Scientist: The target is 5,10-methylenetetrahydrofolate reductase, possibly just one domain of it, and the binder is an antibody Fv.

Target sequence: MILTKLVPYNDIKKQLDKKNKIGIVSCNSCAKICGTGGEKEMVKLSERLKKEKYSVVDTDLIGAPCMINQLKKDELKGDTTIVLACVSGIYNLKKIFPKKKIIPGLKTIGLAAIDKNNKPRLIKRLED

Starting design: VH: QVKLVQSGAEVKKPGASVKVSCKASGYTFTLYYIAWVRQAPGQGLEWIGEIDPKYGETNYAQKFQGRATMTADTSTSTVYMELSSLRSEDTAVYYCARSEGRGMPLGVWGQGTTVTVSS VL: DIQMTQSPSSLSASVGDRVTITCQASQDILIFLNWYQQKPGKAPKLLIYYTSYRQSGVPSRFSGSGSGTDYTFTISSLQPEDIATYYCQQSYSYTPTFGGGTKVEIK

Folding the sequences together gives this model.
């Protein structure tokens, strides 16, 4: 699996305009397991943005956006999409939706395995 | 609590259709797919297809293409599966299940609906 | 469609035994392999997803491993309540498929 960490909220917010119609899309596999995505983290980000008067028009879950054969080929709602996924998932969404403004919401750390407490543990760092 | 509650048992004759319902509660209905899986008596599990309730888009196993129809009603958080041109081989327990996305693991299951096709 | 070959089709073991079930895919499924438990008269229950991750509330005696085409499910110490049929399922493709099942009984 791929280990990720959250991009700081302020670094996401710097890429937004109050007039943007924001969609949020999350990976529901590695990101959910890492605790950086999934429904809980996606809703948390949506509510924080709404409290700060941004227009969040959609939230959606994609099982494994890193796998092109699992990707839904529908449109992404809004003019701007924040993506809670690893670099492979972001790459695939940019390829399918080349005109969409896509903001990475996660940073890819490396390869991980599950430990005895059912938690991801870094095996090999991909970037340092 | 995440829960899926299915409609009651059905007895049908060959050539008829059956429509089974699956009412979801305890989660945001439009964020998850609903899949249908059947199990003939004494047999294993067979995946029929799935629906994205948000967009109404469906994906069926080749064996069921043209016979299975899935729909979603977001106002009632309910998915329906209709199987047409029933045969005795369609006698099975039909389960709905919530998946994590297209073709993903099935984490929550309904109680099952027995469909019996007999003359 | 991706074919899943599950073995054995049945087994009997004693309480406390280590039980191992295998599943082989007809092509590489990149760890997208899940395990379900089904007790008689009940709906299936997801135990393990993505090869090795336990679903919430699943005892630690249940584990999974594997990669590529070859996957293994293990019960480290069989308990009486583990009598069930176990199914693997690939969730790599758009049309997930199940293995034929393994019936586990107590001697």
């Amino acid at each position: 699996m791929i280990l990720t960490k959250l991009v700081p909220y302020n670094d996401i917010k710097k890429q937004l305009d109050k007039k943007n119609k924001i969609g949020i899309v999350s990976c529901n596999s590695c990101a959910k397991i890492c605790g950086t995505g999934g429904e809980k983290e996606m809703v948390k980000l949506s509510e924080r943005l709404k409290k700060e008067k941004y227009s969040v028009v959609d939230t959606d879950l994609i099982g494994a956006p890193c796998m092109i054969n699992q990707l839904k080929k529908d449109e992404l709602k809004g003019d701007t999409t924040i993506v809670l996924a690893c670099v492979s998932g972001i790459y695939n969404l940019k390829k399918i939706f080349p005109k969409k403004k896509i903001i990475p919401g996660l940073k890819t750390i490396g390869l991980a395995a599950i430990d005895k407490n059912n938690k991801p543990r870094l095996i090999k760092r991909l970037e340092d | 609590q995440v829960k899926l509650v299915q409609s009651g048992a059905e007895v049908k004759k060959p050539g008829a259709s059956v429509k089974v319902s699956c009412k979801a509660s305890g989660y945001t209905f439009t964020l998850y797919y609903i899949a249908w899986v059947r199990q003939a008596p004494g047999q294993g599990l067979e995946w029929i297809g799935e629906i994205d309730p948000k967009y109404g888009e469906t994906n069926y196993a080749q064996k069921f293409q043209g016979r299975a129809t899935m729909t979603a009603d977001t106002s009632t958080s309910t998915v329906y599966m209709e199987l047409s041109s029933l045969r005795s081989e369609d006698t099975a327990v039909y389960y709905c299940a919530r998946s994590e996305g297209r073709g993903m693991p099935l984490g929550v299951w309904g109680q099952g609906t027995t469909v019996t096709v007999s003359s | 469609d991706i074919q899943m070959t599950q073995s054995p089709s049945s087994l009997s073991a004693s309480v406390g035994d280590r039980v191992t079930i295998t599943c082989q895919a007809s092509q590489d499924i990149l760890i997208f392999l899940n395990w379900y438990q089904q007790k008689p008269g009940k709906a299936p229950k997801l135990l393990i997803y993505y090869t090795s991750y336990r679903q919430s509330g699943v005892p630690s005696r249940f584990s999974g491993s594997g990669s590529g085409t070859d996957y293994t499910f293990t019960i480290s110490s069989l308990q009486p309540e583990d009598i069930a049929t176990y199914y693997c399922q690939q969730s790599y493709s758009y049309t997930p498929t199940f293995g034929g099942g393994t019936k586990v009984e107590i001697k």

How does it sit?

Colleague: Numbering runs sequentially along each chain, with H: and L: marking the binder's heavy and light chains. CDR-H1 lies against target Glu39, Met42 and Leu61, CDR-H2 meets a charged patch including Asp58 and Lys72, and CDR-H3 reaches Asn28, Lys32 and Gly63. Light-chain aromatics cover target Ile33, Met67 and Ile114. All structures and binding effects here are computed, and none has been tested experimentally.

Scientist: Each step edits the baseline, the best design so far. H:Lys54 forms a salt bridge with target Asp58 and a hydrogen bond to the Thr59 backbone. H:Lys54Asn: keep or toss?

Colleague: Toss; predicted binding worsens greatly, and no reliable pose emerges. Asparagine is shorter and neutral, so it probably cannot replace lysine's reach and charge beside that aspartate.

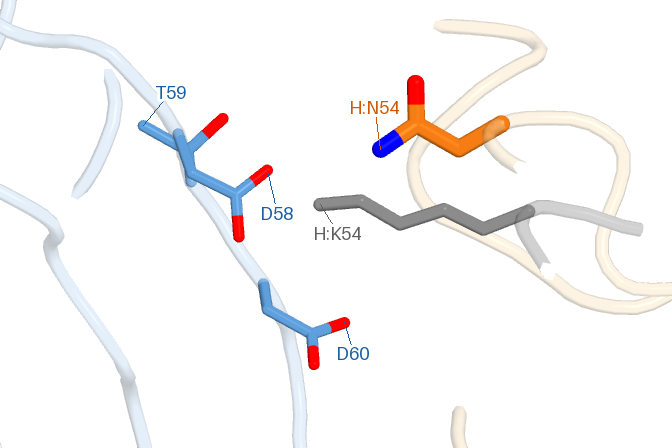
H:Lys54Asn beside target Asp58, Thr59 and Asp60, with the old side chain gray, the new one orange and target residues blue. In every panel, a dashed line is a polar contact in that particular model; only those that persist from model to model count as bonds in the text.

Scientist: H:Glu100 hydrogen-bonds to target Asn28 through backbone and side chain, and pairs with Lys32. How would you rate H:Glu100Gln?

Colleague: Most likely very harmful in this design. The model cannot place the binder with confidence. Glutamine gives up the salt bridge, though that alone may not explain so large a drop.

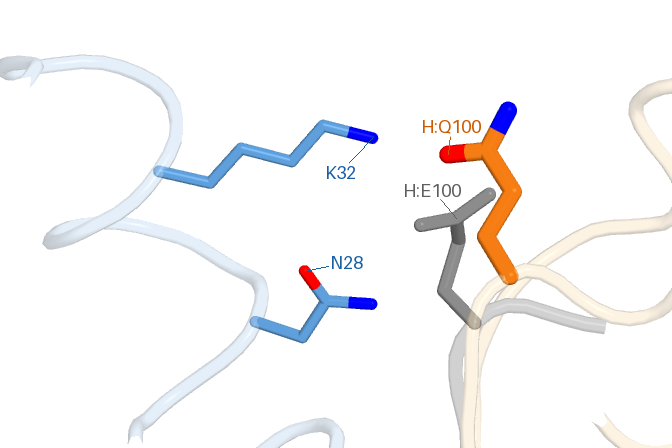
H:Glu100Gln with target Asn28 and Lys32.

Scientist: H:Met104 rests against target Gly63. Would I regret ordering H:Met104Phe?

Colleague: Probably; predicted binding gets much worse, with no dependable pose. Packing against glycine means approaching the target's backbone, which may suit flexible methionine better than a rigid ring.

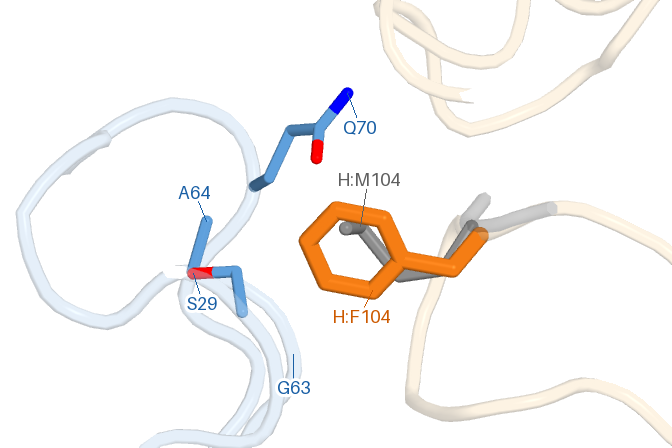
H:Met104Phe with target Ser29, Gly63, Ala64 and Gln70.

Scientist: H:Tyr32 lies against target Glu39 and Leu61 and hydrogen-bonds to Glu39. Could H:Tyr32Phe give a tighter hold?

Colleague: No, a far looser hold is predicted, and the placement becomes uncertain. Only the hydroxyl is removed, which suggests that its bond to the glutamate matters.

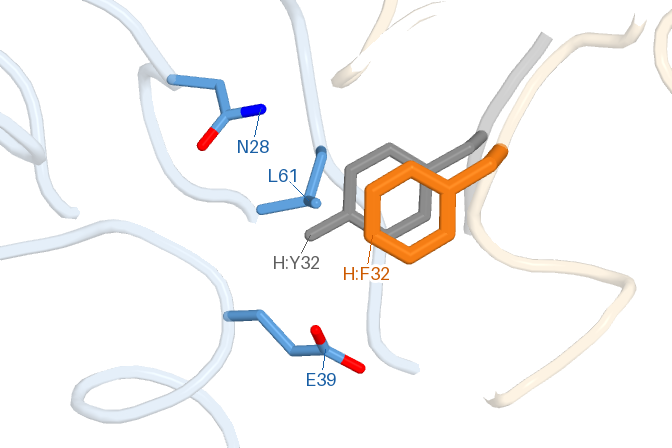
H:Tyr32Phe with target Asn28, Glu39 and Leu61.

Scientist: H:Arg102 grazes target Gln70 and Lys72, while L:Thr95 has no consistent contact. Keep or toss H:Arg102Lys + L:Thr95Pro?

Colleague: Keep; predicted binding improves, and this becomes the baseline. H:Lys102 just brushes Gln70, and L:Pro95 stays off the target. Elsewhere, H:Lys54 gains a salt bridge to target Asp60, H:Leu31 reaches Leu61 and H:Glu57 meets Lys72, while H:Tyr55 loses its packing on Lys77 and L:Phe32 on Ala64. Proline may stiffen CDR-L3, but this step cannot separate the edits.

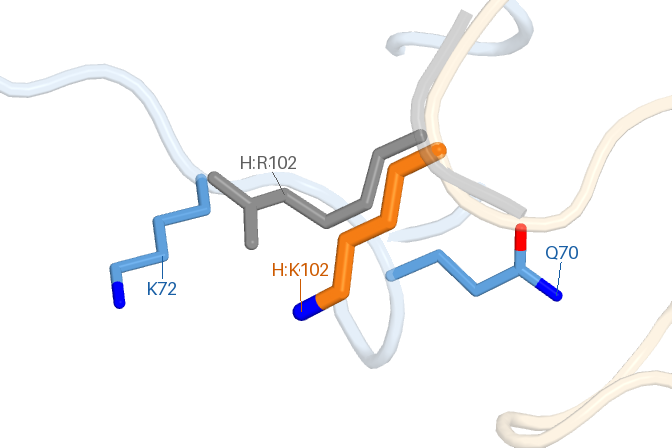
H:Arg102Lys with target Gln70 and Lys72.

Scientist: H:Leu31 now nestles among target Glu39, Met42, Asp60 and Leu61. What's your rating of H:Leu31Glu?

Colleague: Very harmful, most likely; no trustworthy pose is found. Glutamate would bring negative charge near the acidic residues and remove a greasy partner for Met42 and Leu61.

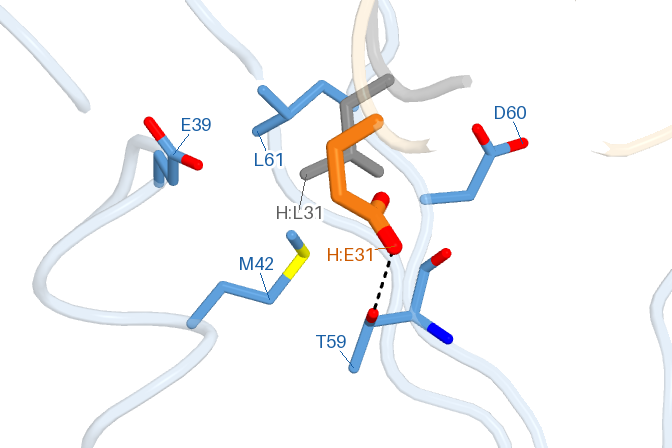
H:Leu31Glu with target Glu39, Met42, Thr59, Asp60 and Leu61.

Scientist: Take that same leucine together with the framework's L:Tyr49, which leans on target Ile33. Would I regret H:Leu31Glu + L:Tyr49Lys?

Colleague: Probably; binding is predicted to be far worse, again without a convincing pose. The glutamate is damaging alone, so we learn only that the lysine does not rescue it.

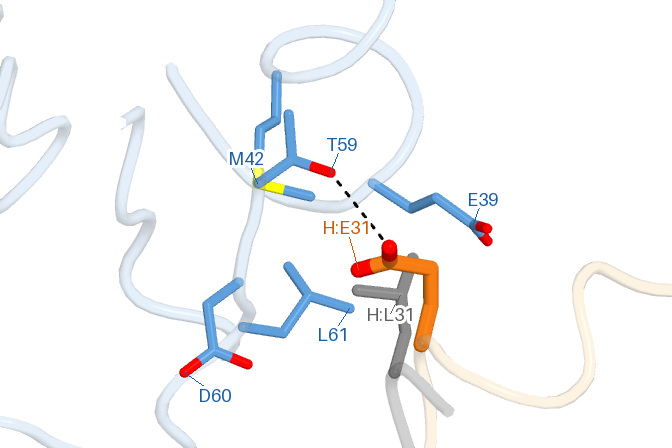
H:Leu31Glu with target Glu39, Met42, Thr59, Asp60 and Leu61.

Scientist: L:Phe32 sits against target Met67. Could L:Phe32Ile tighten the hold?

Colleague: No, the expected hold is much looser, and the model settles on no clear arrangement. Methionine packs well against aromatic faces, and a shorter, branched side chain probably cannot supply that surface.

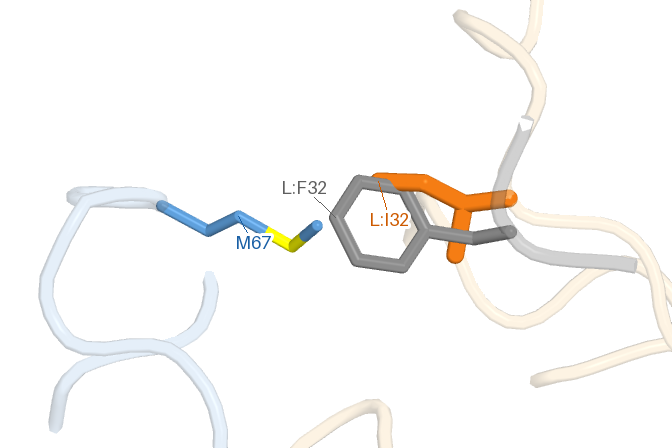
L:Phe32Ile with target Met67.

Scientist: H:Glu100 still bonds to target Asn28 and pairs with Lys32. H:Glu100Gln on the present baseline: keep or toss?

Colleague: Keep; this time predicted binding improves, giving a new baseline. H:Gln100 loses the salt bridge but retains its backbone bond to Asn28 and also bonds to that residue's backbone. L:Tyr50 gains a hydrogen bond to target Ser29 and L:Tyr92 a backbone bond to Asn69, while H:Met104 leaves Ala64. The salt bridge looks dispensable here. The reversal presumably depends on the edits carried in since the earlier attempt, though the contacts do not show how.

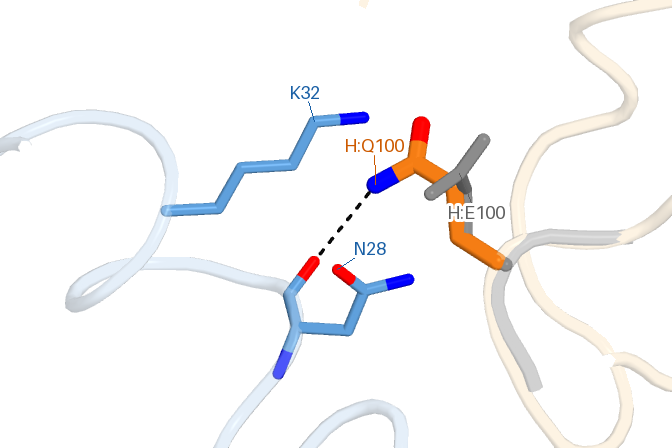
H:Glu100Gln with target Asn28 and Lys32.

Scientist: H:Glu57 only skims target Lys72. How do you rate H:Glu57Lys?

Colleague: Neutral, most likely, so the baseline stays. The lysine forms a salt bridge with target Asp74, but an exposed ion pair may gain little over contact with water.

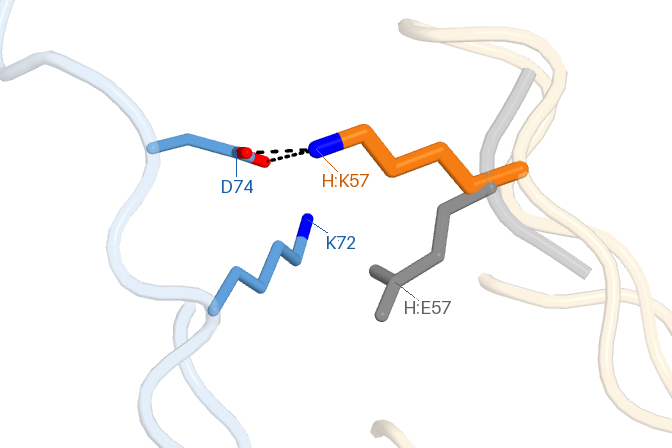
H:Glu57Lys with target Lys72 and Asp74.

Scientist: H:Leu31 covers the target's patch around Met42 and Leu61, and H:Gln100 bonds to Asn28. Is H:Leu31Ser + H:Gln100Thr an order I'd regret?

Colleague: Probably; predicted binding falls sharply, and no pose is credible. Serine offers little hydrophobic surface, and threonine has less reach than glutamine. Either or both could be responsible.

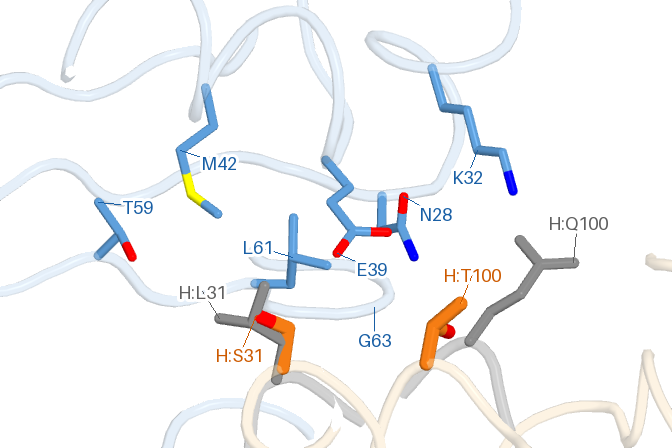
H:Leu31Ser + H:Gln100Thr with target residues including Asn28, Glu39, Met42 and Leu61.

Scientist: H:Met104 contacts target Gly63 and Gln70. Could H:Met104Pro hold the target more tightly?

Colleague: No, far more loosely in the prediction. The pose shifts, and proline hardly reaches Gln70. H:Gln100 and H:Lys102 lose their backbone bonds to target Asn28 and Gln70, and H:Tyr32 loses its packing on Glu39. New links from H:Lys102 to target Asp60 and H:Thr28 to Glu39 do not compensate. Proline probably reshapes CDR-H3 and, like phenylalanine, lacks methionine's adaptable reach.

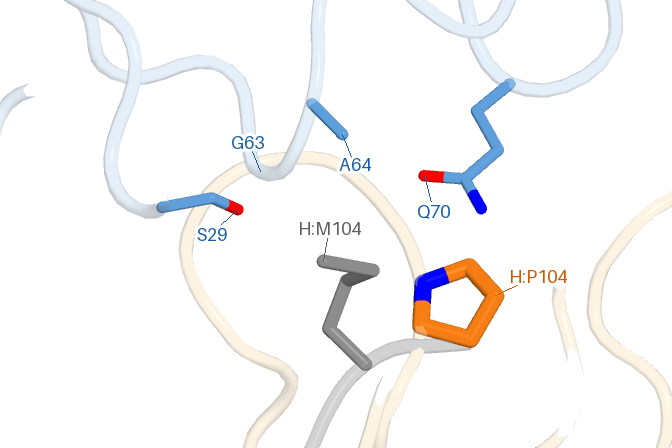
H:Met104Pro with target Ser29, Gly63, Ala64 and Gln70.

Scientist: H:Tyr55 brushes target Asp60, Glu75 and Lys77, and L:Tyr53 lies on Ile33, Ile114 and Asn118. Keep or toss H:Tyr55Leu + L:Tyr53Phe?

Colleague: Toss; modelled binding worsens. H:Leu55 grazes target Lys72, and L:Phe53 meets Met1 and Ile114, leaving Ile33 and Asn118. L:Tyr50 loses target Ser29, and L:Arg54 its packing on Asn118. H:Thr28 gains bonds to target Glu39, but H:Arg98 comes near the like-charged Lys32. Loosened CDR-L2 contacts may explain the decline, though neither edit is isolated.

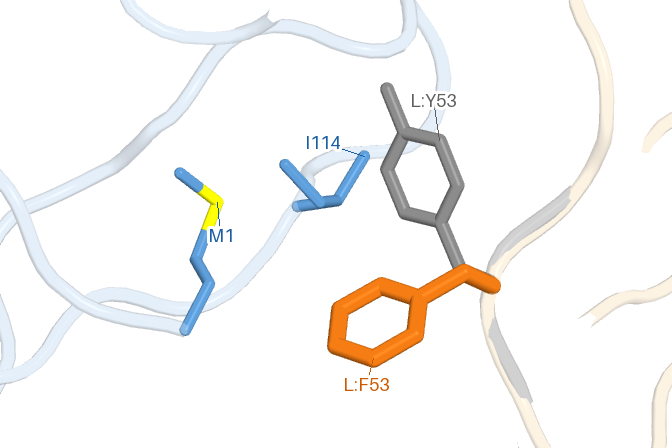
L:Tyr53Phe with target Met1 and Ile114, the old binder laid onto the new pose.

Scientist: H:Gln100 bonds to target Asn28. H:Lys102 packs against Gln70 and bonds to it through its backbone, close to the positive Lys72. Your rating of H:Gln100Glu + H:Lys102Arg?

Colleague: Most likely neutral, so the baseline stands. The salt bridge to target Lys32 returns, and arginine bonds to the Asn69 backbone while lying against Gln70 and Lys72. L:Tyr50 loses its bond to target Ser29. This variant differs from the start only by L:Thr95Pro yet matches the improved baseline, which points to proline as an important source of the earlier gain.

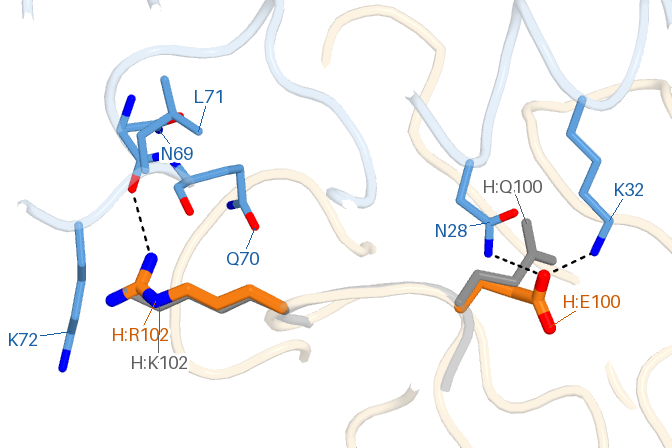
H:Gln100Glu + H:Lys102Arg with target Asn28, Lys32 and Asn69 through Lys72.

Scientist: L:Ser52 makes glancing contact with target Ile114 and Asn118. Would I regret L:Ser52Ala?

Colleague: Not really; predicted binding is about the same, and the baseline stays. Alanine makes the same faint contacts, so the hydroxyl seems to contribute little.

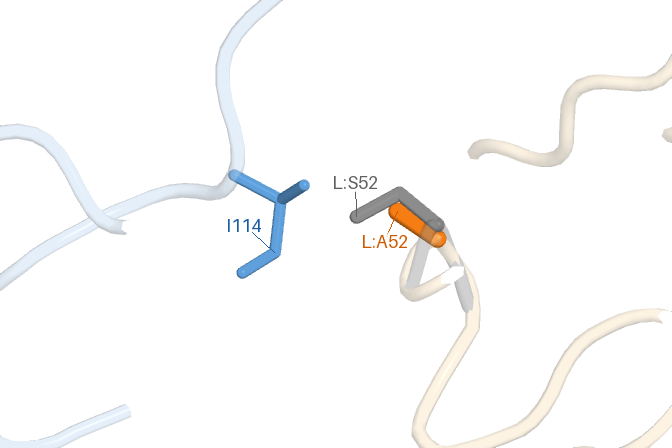
L:Ser52Ala with target Ile114.

Scientist: H:Gly101 lightly touches target Gly63 and Gln70. Could H:Gly101His give a tighter hold?

Colleague: No, a much looser one is predicted, with no well-defined pose. There may be no room for a ring, or the loop may need backbone angles that favor glycine.

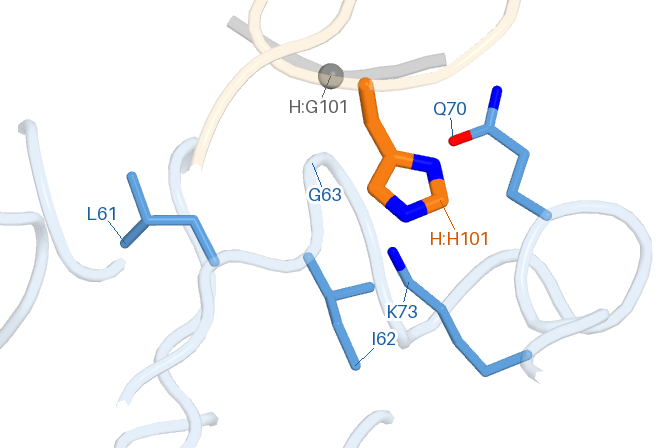
H:Gly101His with target Leu61, Ile62, Gly63, Gln70 and Lys73.

Scientist: L:Leu30 has no lasting contact with the target. L:Leu30Gly: keep or toss?

Colleague: Keep; predicted binding improves, making this the baseline. Glycine also stays off the target, and L:Tyr50 loses its hydrogen bond to target Ser29, so contacts do not explain the gain. Perhaps CDR-L1 settles more comfortably.

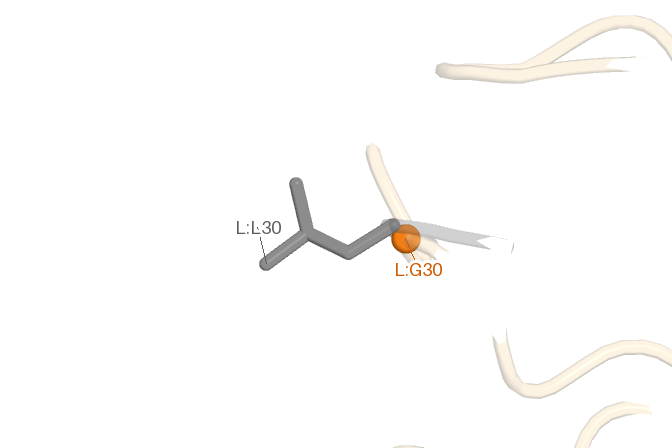
L:Leu30Gly, with no target residue near enough to be drawn.

Scientist: Which design comes out best overall?

Colleague: That one, carrying H:Glu100Gln + H:Arg102Lys + L:Leu30Gly + L:Thr95Pro. It is predicted to bind far better than the start, with a confidently modelled interface.

Final design: VH: QVKLVQSGAEVKKPGASVKVSCKASGYTFTLYYIAWVRQAPGQGLEWIGEIDPKYGETNYAQKFQGRATMTADTSTSTVYMELSSLRSEDTAVYYCARSQGKGMPLGVWGQGTTVTVSS VL: DIQMTQSPSSLSASVGDRVTITCQASQDIGIFLNWYQQKPGKAPKLLIYYTSYRQSGVPSRFSGSGSGTDYTFTISSLQPEDIATYYCQQSYSYPPTFGGGTKVEIK

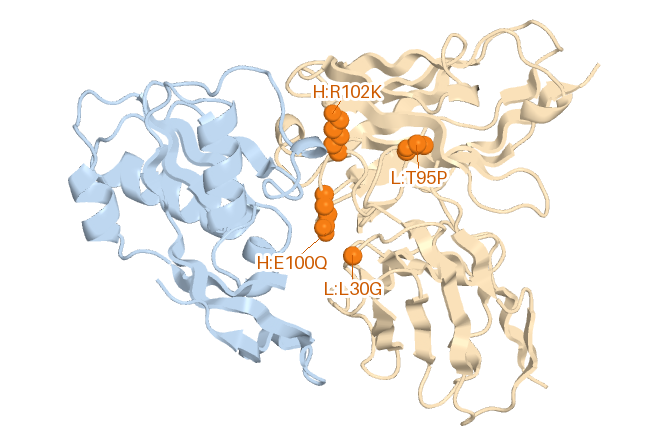
The final complex, with the target pale blue, the binder pale orange and side chains that differ from the start as orange spheres.

Scientist: So what does this target want from a binder?

Colleague: The predictions favor hydrophobic H:Leu31 against target Met42 and Leu61, the hydroxyl of H:Tyr32 at Glu39, and long, positive H:Lys54 between Asp58 and Asp60. CDR-H3 does best with tiny H:Gly101 and flexible H:Met104 near target Gly63. With L:Pro95 present, glutamine or glutamate at H:100 can serve target Asn28, and lysine or arginine at H:102 can serve Gln70.

On the light chain, they favor aromatic L:Phe32 against target Met67, with L:Pro95 and L:Gly30 probably helping through loop shape. The best model also retains L:Tyr50 and L:Tyr53 over target Ile33, and H:Asp52 paired with Lys72, though none of these is varied alone. The predictions argue against an acid at H:31, rings at H:101 or H:104, and trimming the side chains that anchor the interface, and they offer no reward for an extra salt bridge from H:57.